The starting design was a nanobody (VHH) against a protein of the electron transport complex of Megasphaera elsdenii, possibly a single domain of it. All structures and binding outcomes here were computed, and none was measured. Numbering is sequential along each chain, not by an antibody scheme.

Target sequence: MTGKVAEATEPKYAHIKCRGGNGIAKLAYEYKGIHDCAAAKIVQQGPKFCKFGCLGFGNCTRACPFGAMSMGENGLPVVNKTLCTGCGKCASVCPNHVIELLPVSAKVSISCSSKDFGAPAMKNCKALCLGCGSCMRNCSHQEEGAIKIIDHLAVVNQDICHNCDNATCLTKCPTGAINEMIKGSFKKEENVG

Starting nanobody: QVQLQESGGGLVQPGGSLRLSCSASGSSFEYPMMGWYRQALGKQRELVANINIQGSTYYIDSVKGRFTISRDNAKNMVYLQMNSLKPEDTAVYFCNALALDLNGDPSLEEYWGQGTQVTVSS

The nanobody sat across two neighbouring patches. At one, its CDR2 residues Asn52, Ile53 and Tyr58, with Met33 of CDR1, covered the target's stretch from Thr171 to Pro174. Asn50 hydrogen-bonded to the backbone of target Thr171, and framework Tyr37 to target Lys172. At the other, Glu30 and Pro32 of CDR1 and Leu100 and Leu102 of CDR3 lay against the target helix bearing Ala119, Met122 and Lys123. Further along CDR3, Pro106 and Leu108 rested on the target's Phe117 and Cys132.

## Variant 1: positions 54 and 102

Mutating Gln54 to Ile and Leu102 to Lys gave a variant that ranked worse than the starting design. Gln54 had hydrogen-bonded to the backbone of target Lys126, and Leu102 had leaned on target Lys123. Isoleucine's side chain cannot make that bond, and the new lysine might have repelled Lys123. However, the variant could not be placed reliably, and neither mutation could be blamed individually.

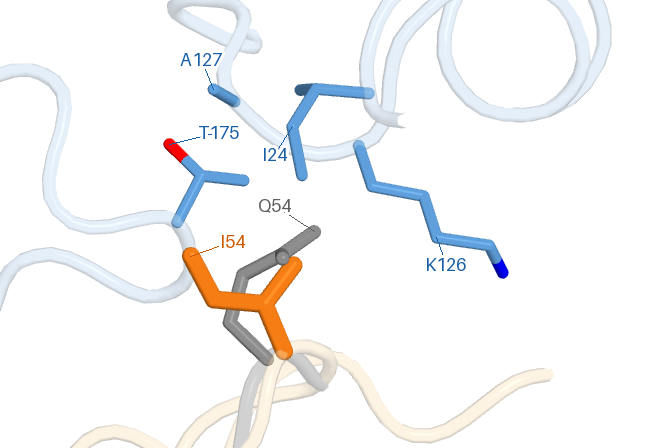
Gln54 to Ile near target Ile24, Lys126, Ala127 and Thr175, with the old side chain gray, the new one orange and the target's residues blue. These views use one predicted model apiece and draw its polar contacts as dashes; the text goes by what most predictions agree on, which may be fewer bonds.

## Variant 2: position 52

Asn52 to Arg made a better predicted binder and became the running best. Asparagine had only rested on target Pro174. Arginine kept that contact, extended along Thr175 and Gly176, and hydrogen-bonded to the backbones of Leu170 and Cys173. Its reach to these backbone oxygens may have helped in this setting, although the nanobody's Ile53 and Gln54 lost their hydrogen bonds to the target.

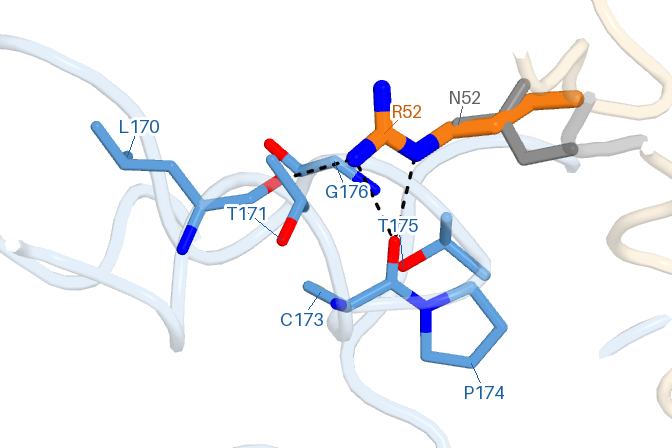
Asn52 to Arg beside target Leu170, Cys173, Pro174, Thr175 and Gly176.

## Variant 3: positions 32 and 102

With Pro32 to Leu and Leu102 to Thr, the design ranked far better, and both were carried forward. Leu32 gave up proline's contacts with target Met122 and Pro174, while Thr102 left target Lys123 and only grazed Ala119. The new contacts came elsewhere: the nanobody's Tyr31 settled on Met122, and Ile53 lay against Pro174 and regained its backbone hydrogen bond there. The loops may have seated better, but the credit could not be divided between the mutations.

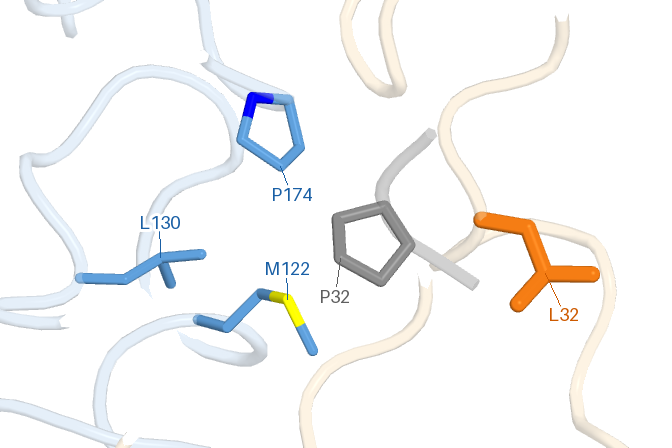
Pro32 to Leu, with target Met122, Leu130 and Pro174.

## Variant 4: position 52

Arg52 to Asp ranked worse than the running best. The nanobody adopted a different pose, in which aspartate met target Phe117 and hydrogen-bonded to His152. A short, negative side chain cannot donate arginine's hydrogen bonds to Leu170 and Cys173, and its charge probably suited their backbone oxygens poorly.

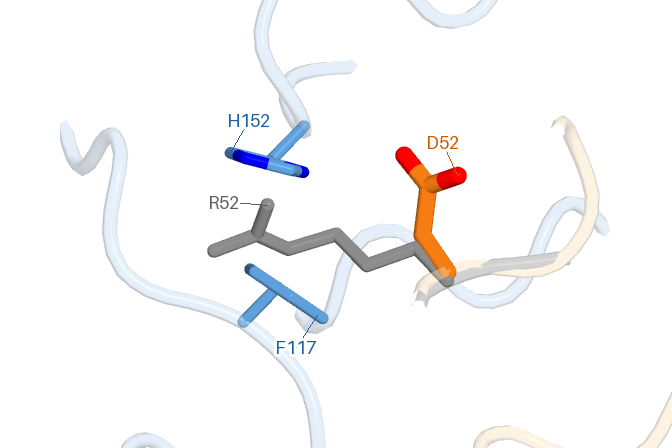
Arg52 to Asp near target Phe117 and His152, with the old binder laid onto the new pose.

## Variant 5: positions 30 and 107

Combining Glu30 to Tyr with Ser107 to Leu produced a poorer predicted binder. Glu30 had brushed target Lys126, whereas Tyr30 lay on Met122. Ser107 had skimmed target Cys132, and Leu107 found no lasting partner. The nanobody's Tyr31 lost Met122, and Ile53 lost both Lys126 and its backbone bond to Pro174. The new ring may have displaced a more useful neighbour, though it was not tested alone.

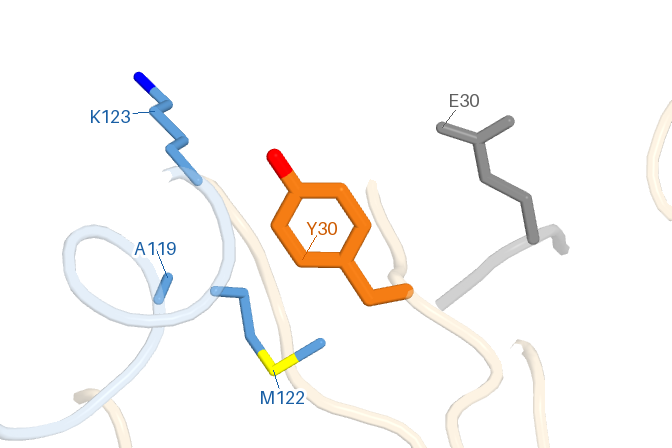
Glu30 to Tyr near target Ala119, Met122 and Lys123, with the old binder laid onto the new pose.

## Variant 6: position 33

Met33 to Leu ranked far worse. Leucine still touched target Lys172 and Pro174 but no longer reached Cys173, and the nanobody's Pro106 came away from target Gly131 and Cys132. Although both side chains are hydrophobic, methionine is longer, unbranched and flexible, and it probably followed this loop in a way leucine could not.

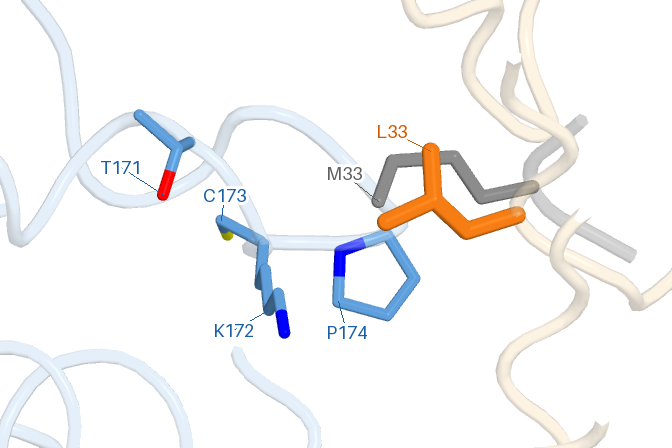
Met33 to Leu against target Lys172, Cys173 and Pro174.

## Variant 7: positions 31 and 52

The variant carrying Tyr31 to Lys and Arg52 to Met was a far poorer predicted binder. No dependable pose emerged, so any explanation rested on the old contacts. Lysine would put a positive charge where the ring had covered target Met122 and Lys123, and methionine could not supply arginine's hydrogen bonds to the target backbone. Either or both could have been responsible.

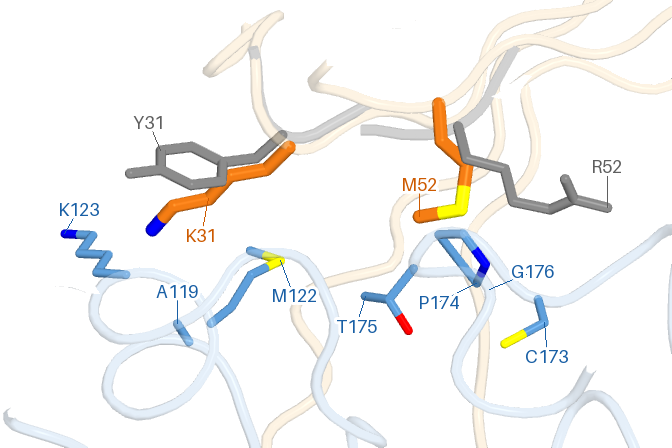
Arg52 to Met and Tyr31 to Lys, laid onto the earlier design's pose near target Met122, Lys123, Cys173 and Pro174.

## Variant 8: positions 30 and 100

Glu30 to Pro together with Leu100 to Ile also ranked far worse. Pro30 lost the light touch on target Lys126. Ile100 kept target Ala119 but traded Gly118 and Met122 for Leu130. The nanobody's Tyr31, Met33 and Ile53 also lost their respective contacts with Met122, Cys173 and Lys126. A rigid proline or a side chain branching close to the backbone could each have shifted the loops.

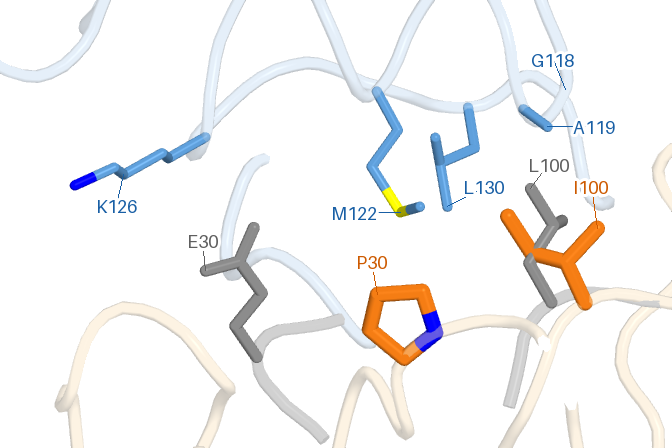
Leu100 to Ile and Glu30 to Pro, with target Gly118, Ala119, Met122, Lys126 and Leu130.

## Variant 9: positions 54 and 102

Gln54 to Met and Thr102 to Ser yielded a better predicted binder, the new running best. Met54 gave up a hydrogen bond to the backbone of target Thr175, stayed on Lys126 and reached Ile24. The nanobody's Tyr31 also gained Lys126, while Ser102 lost threonine's faint contact with Ala119. Methionine plausibly suited the nonpolar surface of Ile24 and the lysine's carbon chain, but its effect was not separated from serine's.

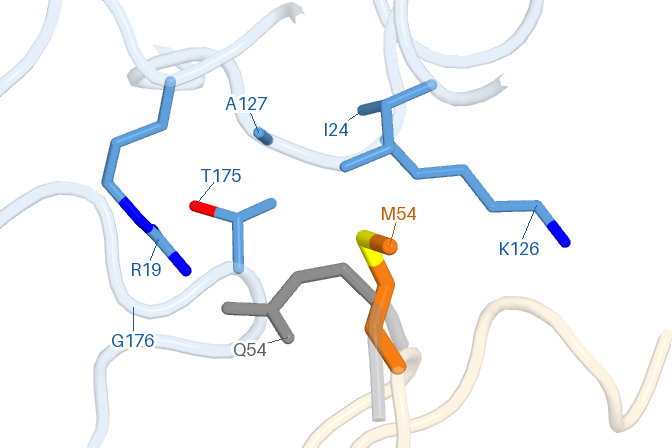
Gln54 to Met among target Ile24, Lys126, Ala127 and Thr175.

## Variant 10: position 52

Reverting Arg52 to Asn left the ranking about the same, and arginine was retained. Asparagine kept only the contact with target Pro174, without the bonds to Leu170 and Cys173. Arginine's earlier advantage apparently depended on its surroundings, and the mutations adopted since may have made those bonds dispensable.

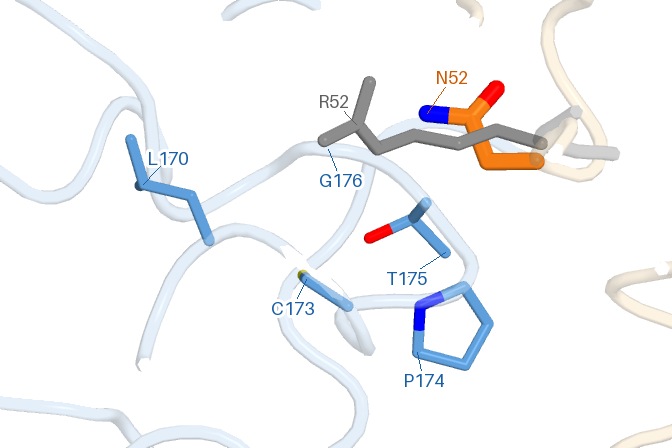
Arg52 to Asn beside target Leu170, Cys173 and Pro174.

## Variant 11: position 31

Tyr31 to Phe ranked about level with the running best, which kept tyrosine. Phenylalanine still covered target Met122 and Lys126, though not Lys123. This suggested that the ring did the work and the hydroxyl added little.

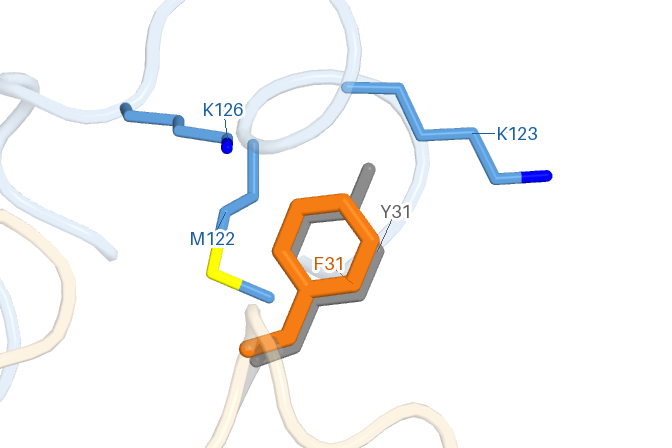
Tyr31 to Phe against target Met122, Lys123 and Lys126.

## Variant 12: position 106

Pro106 to Ala made no clear difference to predicted binding and was not adopted. Alanine sat on target Phe117 and Gly131 just as proline had, so a small nonpolar residue seemed sufficient there, even without proline's rigidity.

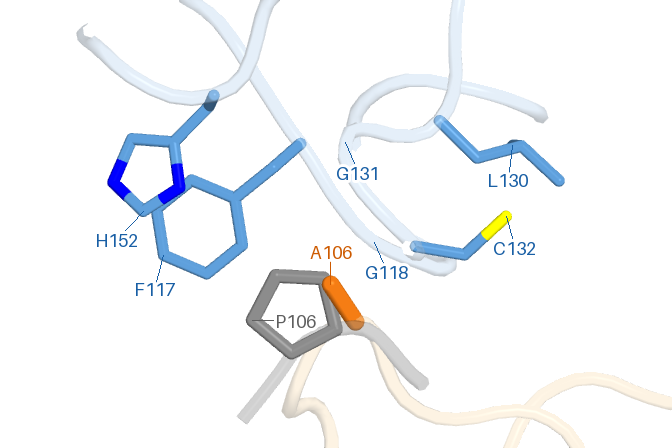
Pro106 to Ala near target Phe117 and Gly131.

## Variant 13: positions 31 and 98

Pairing Tyr31 to Trp with Leu98 to Ala gave a poorer predicted binder. Tryptophan preserved tyrosine's contacts with target Met122, Lys123 and Lys126, but alanine lost leucine's hold on target Lys172. The contacts pointed to the shortened residue 98, although a cost from the larger ring could not be excluded.

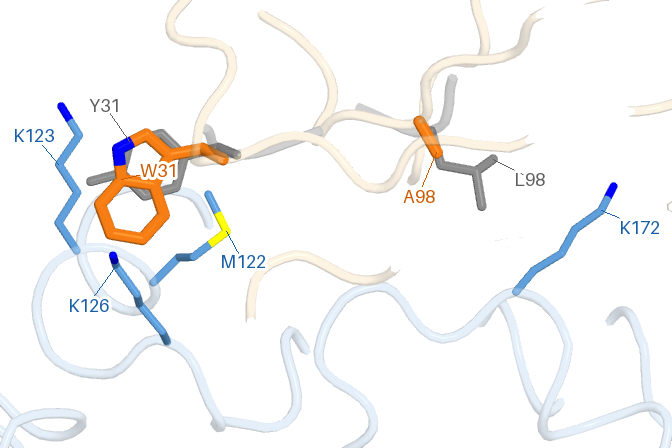
Tyr31 to Trp and Leu98 to Ala, with target Met122, Lys123, Lys126 and Lys172.

## Variant 14: position 100

Leu100 to Ser ranked better and became the running best. Leucine had spread over target Gly118, Ala119 and Met122. Serine touched only Ala119 but hydrogen-bonded to its backbone. A small polar residue probably suited this end of the helix, where backbone groups tend to be exposed, better than a bulky hydrophobic one.

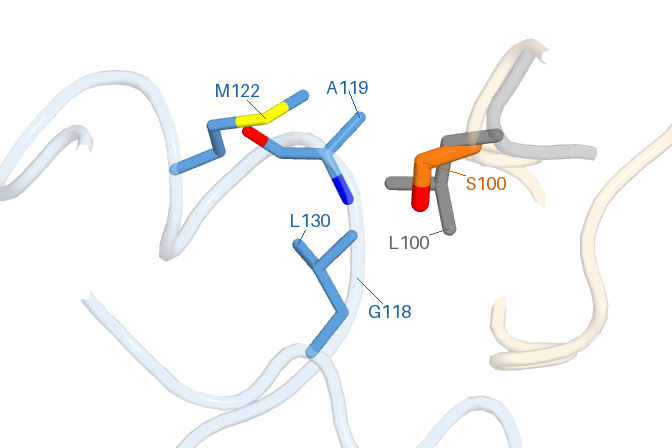
Leu100 to Ser beside target Gly118, Ala119 and Met122.

## Variant 15: position 108

Shortening Leu108 to Val made a poorer predicted binder. Leucine had bridged target Cys132 and Pro174, whereas valine reached only Cys132, and the nanobody's Ile53 lost target Thr175. The extra length was probably needed to span the two target loops.

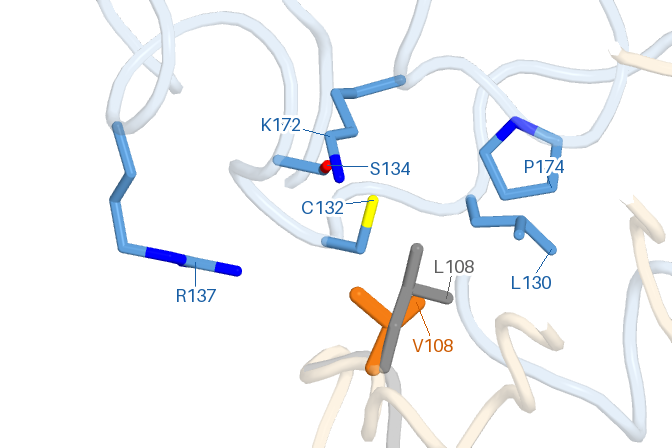
Leu108 to Val near target Cys132 and Pro174.

## Variant 16: position 52

Arg52 to Asn, now alongside Ser100, again ranked about the same, so arginine stayed. Asparagine held target Pro174 but lost Gly176 and the backbone bonds. The nanobody's Glu30 also lost a salt bridge to target Lys126, and Met54 lost Ala127. The contacts did not explain why these losses cost so little.

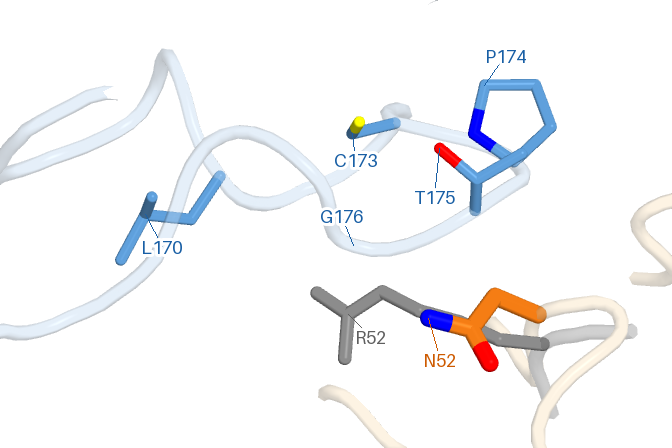
Arg52 to Asn, with target Leu170, Cys173, Pro174 and Gly176.

## The final design

The best design overall was variant 14, which ranked far better than the start and had a confidently predicted interface. It carried Pro32 to Leu, Asn52 to Arg, Gln54 to Met, Leu100 to Ser and Leu102 to Ser.

Final nanobody: QVQLQESGGGLVQPGGSLRLSCSASGSSFEYLMMGWYRQALGKQRELVANIRIMGSTYYIDSVKGRFTISRDNAKNMVYLQMNSLKPEDTAVYFCNALASDSNGDPSLEEYWGQGTQVTVSS

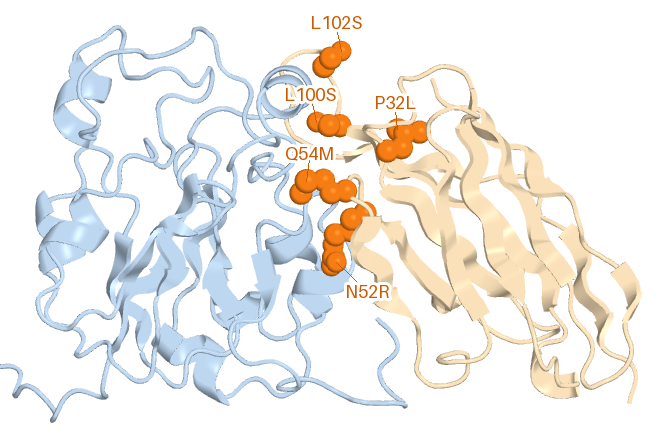
The whole final complex, with the target pale blue, the binder pale orange and the side chains that differ from the start as orange spheres.

## What the predictions favored

The modelled interface centred on the target's stretch from Leu170 to Gly176, especially Pro174. The predictions favored a long, flexible methionine at nanobody position 33 and a leucine at 108 to reach from Cys132 to Pro174. Ile53 added packing and a backbone bond, Asn50 bonded to target Thr171, and Leu98 and Glu110 met target Lys172 through packing and a salt bridge. Arginine helped early at position 52, but asparagine later served about equally well.

Around target Met122 and Lys126, the predictions favored an aromatic ring at nanobody position 31, either tyrosine or phenylalanine, and a small hydrogen-bonding serine at 100, facing Ala119. Glu30 paired with Lys126, and Met54 reached Ile24. Proline or alanine sufficed at 106. Leu32, Met54 and residues smaller than leucine at 102 belonged to improved designs, but none was tested alone.

The clearest mutations to avoid were leucine at 33, aspartate at 52 and valine at 108. Tyrosine or proline at 30, lysine or tryptophan at 31, methionine at 52, isoleucine at 54 or 100, alanine at 98, lysine at 102 and leucine at 107 appeared only in pairs that ranked worse, so the predictions counted against them less firmly.